The target is a DUF4326 domain-containing protein.

Target sequence: METTVVRLRRQGGKVVQDCDVYIGRRCNMGGWNLPESKWANPFKIGTDGTRDEVIQKYYNHIVSKPELISSLHELRGKRLGCWCKPNPCHGDILLYILQQYSNTQS

Starting binder: QKVEVEIRGKKFKVSPIVKALLKLYKLLVEKNGGKVSDDLFFEAIEEVVEKYPDQSAEDIISELNENEEFYKEFIKALQ

Predicted complex (target, then binder):
Amino acid sequence: METTVVRLRRQGGKVVQDCDVYIGRRCNMGGWNLPESKWANPFKIGTDGTRDEVIQKYYNHIVSKPELISSLHELRGKRLGCWCKPNPCHGDILLYILQQYSNTQS
Amino acid sequence: QKVEVEIRGKKFKVSPIVKALLKLYKLLVEKNGGKVSDDLFFEAIEEVVEKYPDQSAEDIISELNENEEFYKEFIKALQ
């Protein structure tokens, strides 16, 4: 089963694209009530750099924290929900990290 | 670099990108026959980040969640 990144979506008051693991910041608007995820990207474009610099900071943030690394198995085979697709985002970095750690085991 | 907007007689300070979002959302609501919906608001966010690629949907949503009164007043103004 493949891990994917999906954009959460509602239509006509109903969820038409859900996720298995939410990976975003707190969101209590647009019909959503989602607490902040431990996978949320704490870095903001502008304040923390360009989009590419923010993505690099996010990568370093995840790989530097043993607690997050030990939790990566929770993401395997799951739909990871965020707001950013189709634009590149921290969800793509999680997919990349998952691939790296799968390759290490083989 | 917050800018001031006024909604229903109340003043708020928001980023320029959130101000641009509000203008686009109002247009989308007008095209939807004046009907407000949650999915149009998230559609407006998508269009803004497409036009301004140095912005992220996560950052915009985060700003709005930190200013819930602003969001609620804006939605009320369109009804």

All structures and outcomes here come from computation, not from experiment.

## Variant 1: L21->F/V49->R

Binder L21, in helix 1, has no stable target contact, and V49, in helix 2, only grazes target N87. Should both substitutions be adopted, the target is predicted to be held more tightly than by the starting binder. This variant becomes the parent, the best design so far, on which the next is built.

F21 stays off the interface, while R49 packs against target R7 and N87 and hydrogen-bonds to the W83 backbone. Its reach may outweigh the like charge of R7, though this pair cannot separate the two substitutions.

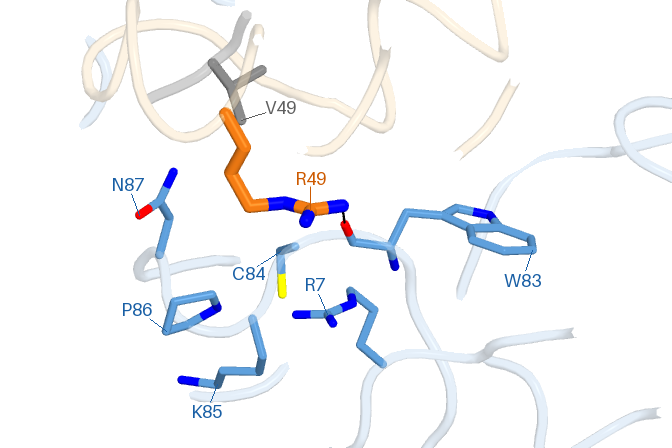
V49->R near target R7, W83 and N87, with the old side chain gray, the new one orange and target residues blue. Dashes in these pictures mark polar contacts in a single prediction; some don't hold up in repeat predictions, and the text doesn't count them.

## Variant 2: D38->G

Binder D38, in helix 2, rests against target G30. Computationally, the binder carrying D38->G compares unfavorably with the parent. Glycine hardly reaches G30, and its flexibility may also loosen the helix.

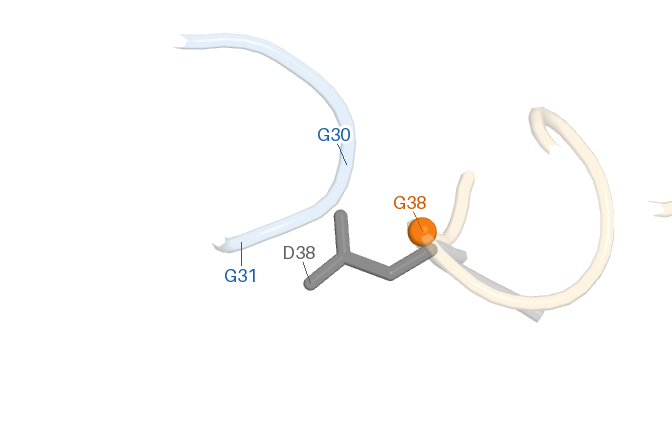
D38->G beside target G30 and G31.

## Variant 3: Q1->N

Q1, the binder's first residue, makes no lasting contact with the target. With Q1->N, the binder is likely on par with the parent, which stays. Asparagine makes no contact either, so a neutral result is unsurprising.

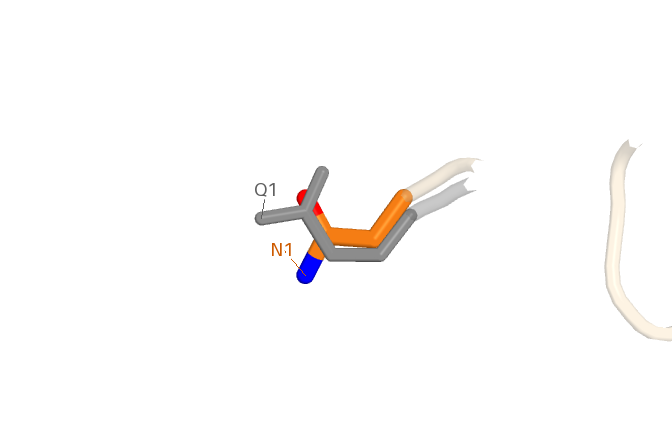
Q1->N, with no target residue near enough to draw.

## Variant 4: I61->L

Binder I61, in helix 3, packs against target M29 and W83. Given I61->L, the model expects improved binding, and this variant becomes the parent.

Leucine keeps only the W83 contact, while binder F41 gains one with target G30. Leucine generally suits a helix better than β-branched isoleucine does, and it may let its neighbors settle more comfortably.

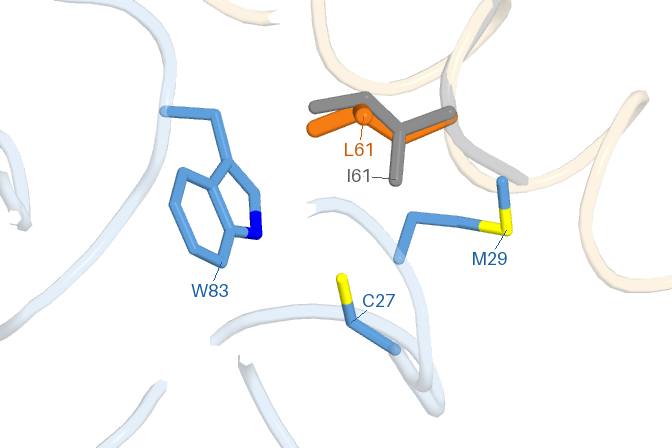
I61->L among target C27, M29 and W83.

## Variant 5: F41->I/D59->Q

Binder F41, in helix 2, lies against target M29 and G30. D59, in helix 3, forms a salt bridge with target R25, packs on K44 and hydrogen-bonds to the I45 backbone. With F41->I/D59->Q in place, the binder is predicted to underperform the parent by a wide margin.

I41 loses G30. Q59 keeps the K44 and I45 contacts but, being neutral, loses the salt bridge. Binder R49 also loses several contacts, so the cost cannot be assigned to one change.

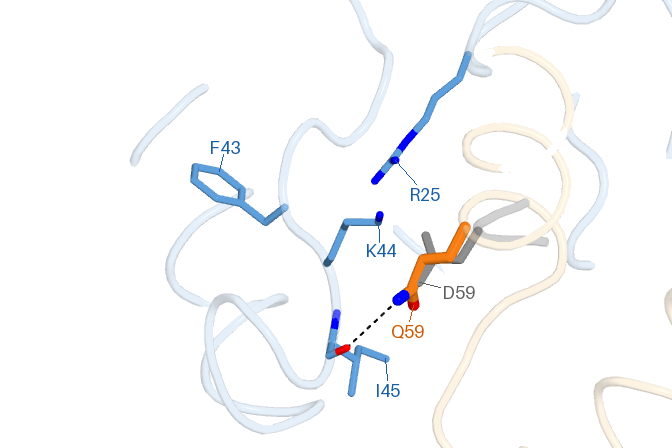
D59->Q near target R25, K44 and I45.

## Variant 6: A57->L/L61->M

In binder helix 3, A57 just brushes target W83 and L61 packs against it. Set against the parent, the A57->L/L61->M variant is predicted to bind far more weakly.

Both new residues meet W83 much as the old ones did, but binder R49 loses its R7 contact and its hydrogen bonds to the target. Extra bulk around W83 may shift the binder, and either substitution could be responsible.

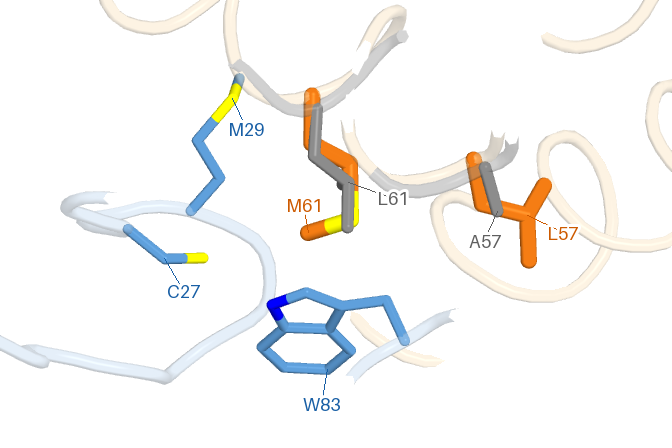
A57->L/L61->M near target C27, M29 and W83.

## Variant 7: Y71->F

Binder Y71, in helix 4, packs against target M29. Should Y71->F be adopted, the target is expected to be held about equally tightly, so the parent stays. Phenylalanine keeps the contact, which suggests that the hydroxyl adds little.

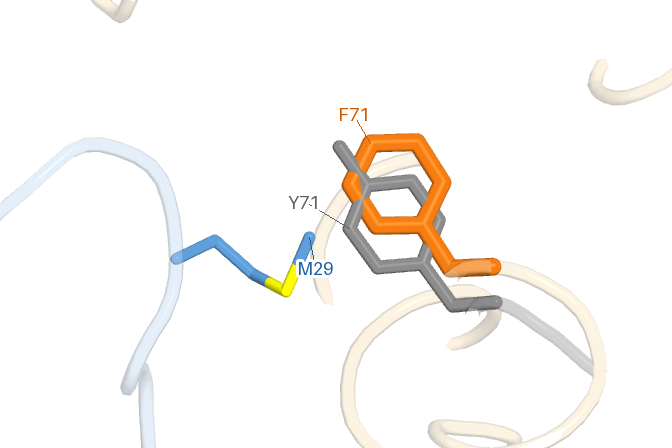
Y71->F beside target M29.

## Variant 8: S56->W

Binder S56, in the loop before helix 3, lightly touches target I45. Computationally, the binder carrying S56->W binds comparably to the parent, and the substitution is not kept.

Tryptophan packs against target I45, R51, V54, I55, C84 and C89 and hydrogen-bonds to the P88 backbone. These contacts do not explain the outcome, and they show that touching more of the target need not help.

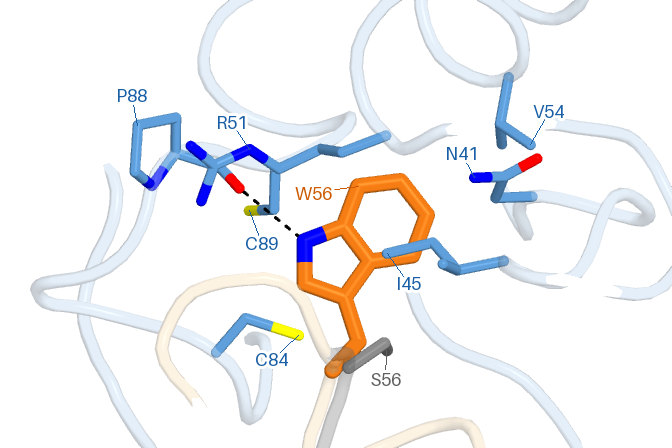
S56->W among target I45, R51, V54, C84, P88 and C89.

## Variant 9: R49->A

Binder R49 packs against target R7 and N87, and has hydrogen bonds with the W83 backbone and, through its own backbone, with N87. R49->A likely makes a much poorer binder than the parent.

Alanine holds no stable contact, and binder E58 and S62 lose contacts with target G24 and R25. Removing the charge next to R7 apparently cannot repay the loss of a long hydrogen-bond donor.

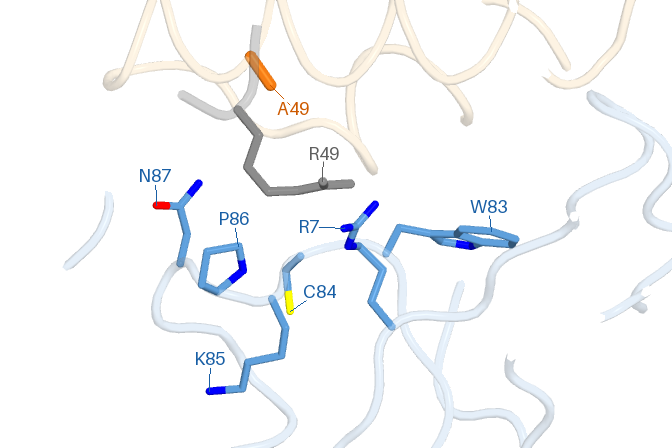
R49->A near target R7, W83 and N87.

## Variant 10: E58->T

Binder E58, in helix 3, packs against target G24, R25 and W83 and hydrogen-bonds to the R25 backbone. Given E58->T, the model expects greatly diminished binding.

Threonine only skims target W83 and C84. It is probably too short to place a hydrogen-bond acceptor at the R25 backbone, and it also gives up the negative charge.

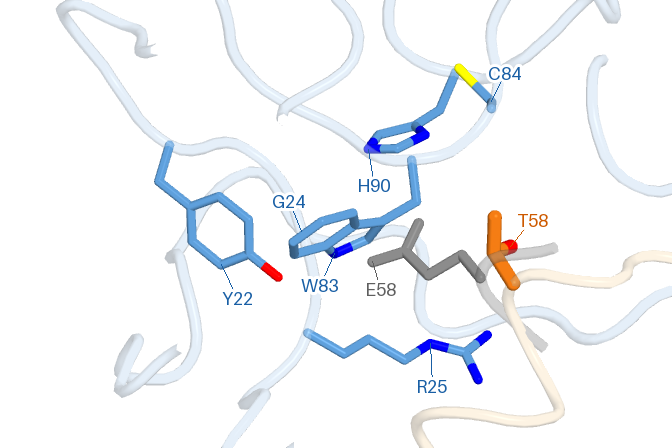
E58->T near target G24, R25, W83 and C84.

## Variant 11: R49->N/L64->Y

Binder R49 contacts target R7, W83 and N87, and L64, in helix 3, packs against target M29. With R49->N/L64->Y in place, the binder is predicted to fall well short of the parent.

N49 keeps both hydrogen bonds but loses the packing on R7 and N87. Y64 still meets M29, while binder F41 loses target G30. Lost reach at 49, added bulk at 64, or both may be responsible.

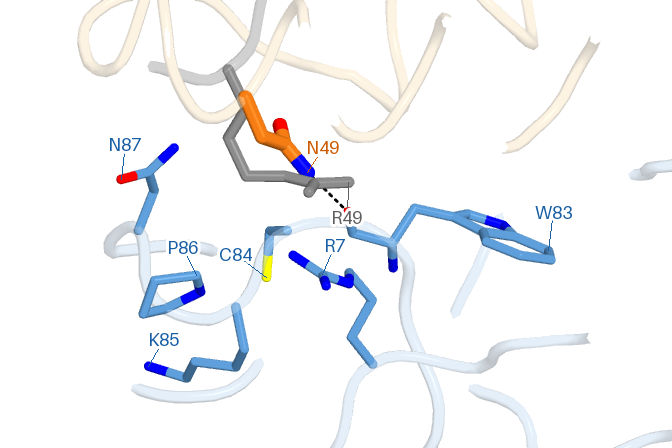
R49->N near target R7, W83 and N87.

## Variant 12: F41->Y

Binder F41 covers target M29 and G30. Compared with the parent, the F41->Y variant is predicted to bind much more weakly.

Tyrosine keeps G30 but loses M29. Its hydroxyl may displace the ring from the nonpolar methionine. Like isoleucine earlier, it reaches only one of the two residues that phenylalanine spans.

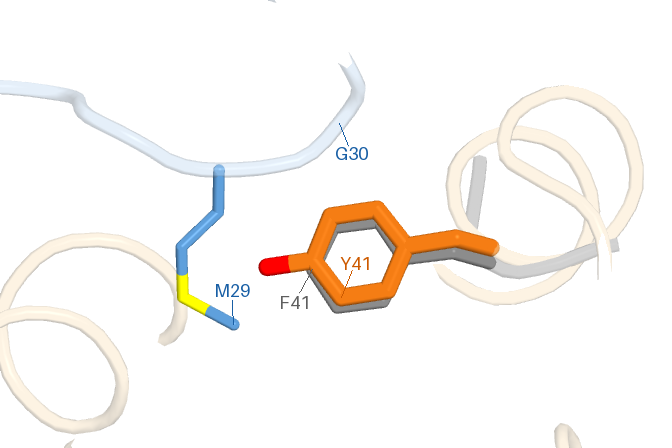
F41->Y beside target M29 and G30.

## Variant 13: R49->V

R49->V restores the starting residue where the binder's arginine meets target R7, W83 and N87. Should it be adopted, the target is expected to be held more weakly.

Valine again only grazes N87. Because binder F21 is still present, this isolates a benefit from arginine, probably owed to its length and hydrogen bonding.

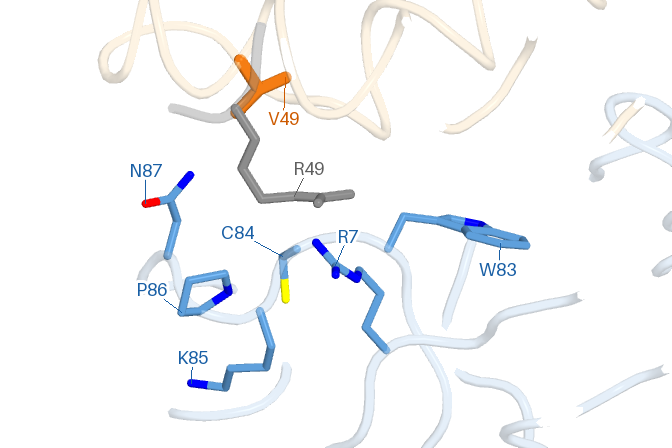
R49->V near target R7, W83 and N87.

## Variant 14: D59->W

Binder D59 pairs with target R25, rests on K44 and hydrogen-bonds to the I45 backbone. Computationally, the binder carrying D59->W compares very unfavorably with the parent.

Tryptophan packs against target F43 and K44 but loses both polar interactions, and a new salt bridge from binder E66 to R25 does not compensate. As the glutamine variant hinted, this basic patch seems to favor a carboxylate at 59.

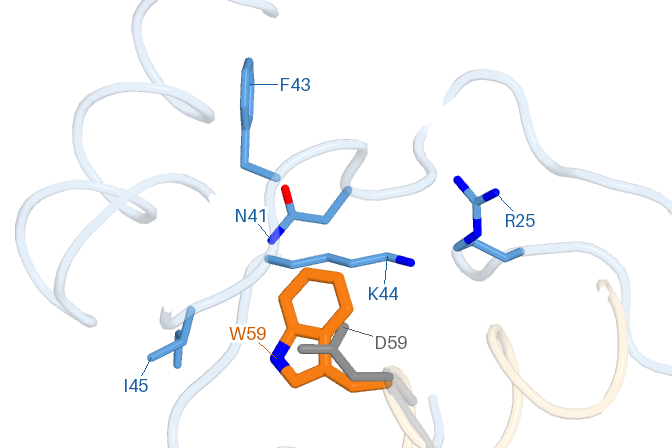
D59->W among target R25, F43, K44 and I45.

## Variant 15: R49->Y/E58->M

Binder R49 and E58 both contact target W83, and they hydrogen-bond to the backbones of W83 and R25, respectively. R49->Y/E58->M likely gives a far poorer binder than the parent.

The model cannot place this binder reliably, so no new contacts can be described. Replacing two charged anchors at once is a plausible cause.

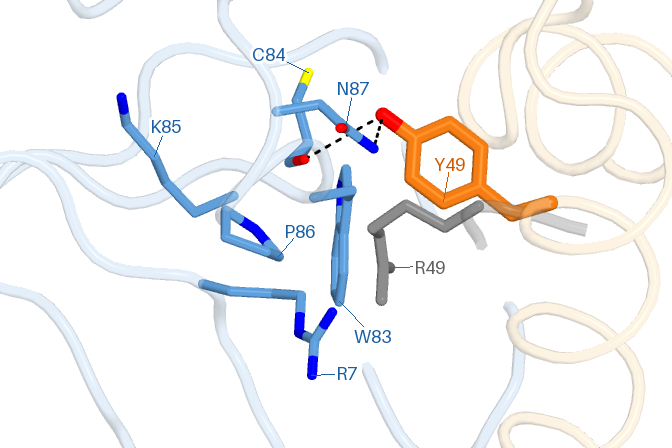
R49->Y near target R7, W83 and N87.

## Variant 16: S62->D

Binder S62, in helix 3, hydrogen-bonds to target R25. Given S62->D, the model expects diminished binding.

Aspartate packs against R25 and forms salt bridges with target R25 and K44, so its contacts do not account for the drop. It may compete with binder D59, a like charge one helical turn away.

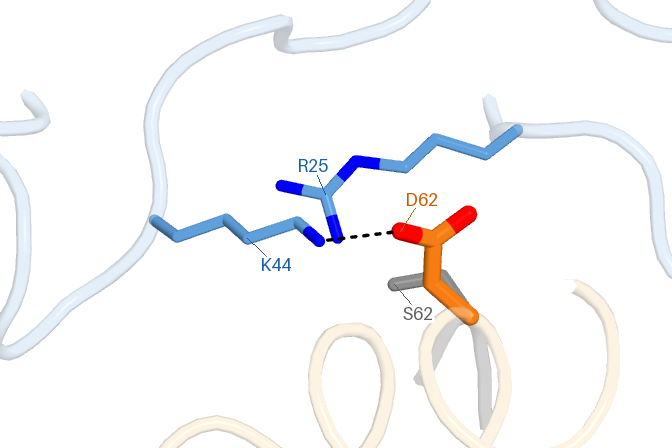
S62->D beside target R25 and K44.

## Variant 17: N65->S

Binder N65, in helix 3, packs against target M29 and hydrogen-bonds to the N28 backbone. With N65->S in place, the binder is predicted to outbind the parent, and the substitution is kept.

Serine packs against target C27 and hydrogen-bonds to both the backbone and side chain of N28, while its own backbone bonds to R26. Binder E68 gains a salt bridge to R26 and a hydrogen bond to N28. The smaller side chain probably lets this target loop sit closer, outweighing some contacts lost by binder R49 and E58.

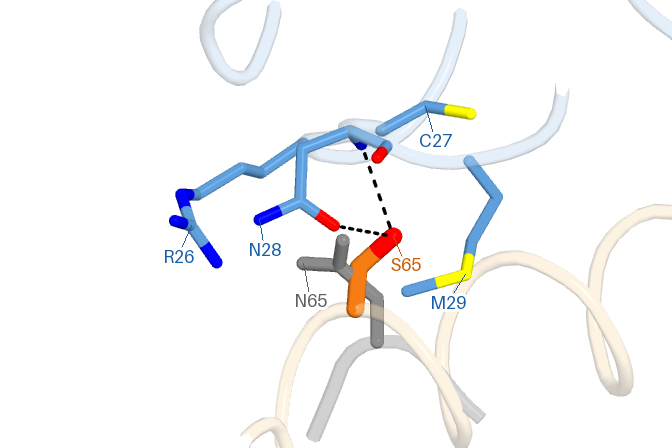
N65->S beside target R26, C27, N28 and M29.

## What the predictions favor

The best design carries L21->F/V49->R/I61->L/N65->S. It has a confidently modelled interface and is predicted to bind far better than the starting binder.

Final binder: QKVEVEIRGKKFKVSPIVKAFLKLYKLLVEKNGGKVSDDLFFEAIEEVREKYPDQSAEDILSELSENEEFYKEFIKALQ

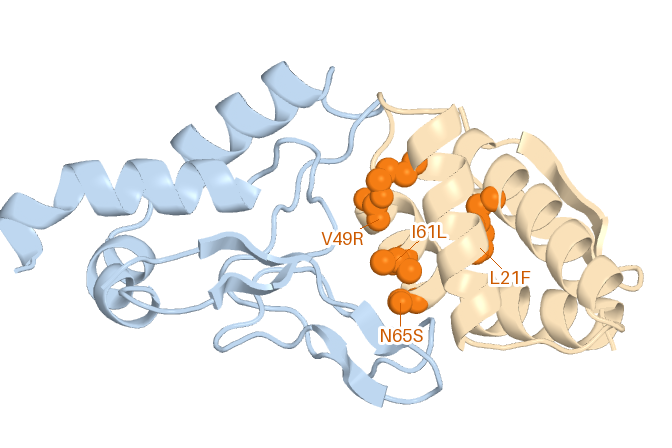
The final complex, with the target pale blue, the binder pale orange and side chains that differ from the start as orange spheres.

Binder helices 2 and 3 carry most of the interface. Along the target loop from R25 to G30, the predictions favor glutamate at binder position 58 for the R25 backbone, aspartate at 59 for its charge, and a small polar serine at 65 for N28. Target M29 and G30 are best covered by phenylalanine at 41, with D38 alongside. Around target W83, leucine is preferred at 61 and arginine at 49, despite nearby R7. Binder F42 and L64 add nonpolar packing, and E46 and E68 pair with target R7 and R26, though none of these four is tested alone.

Positions 1, 56 and 71 tolerate the substitutions tried without a predicted gain. The predictions disfavor shortening 49 or 58, removing the charge at 59, glycine at 38, a hydroxyl on the ring at 41, aspartate at 62, and enlarging 57 together with methionine at 61.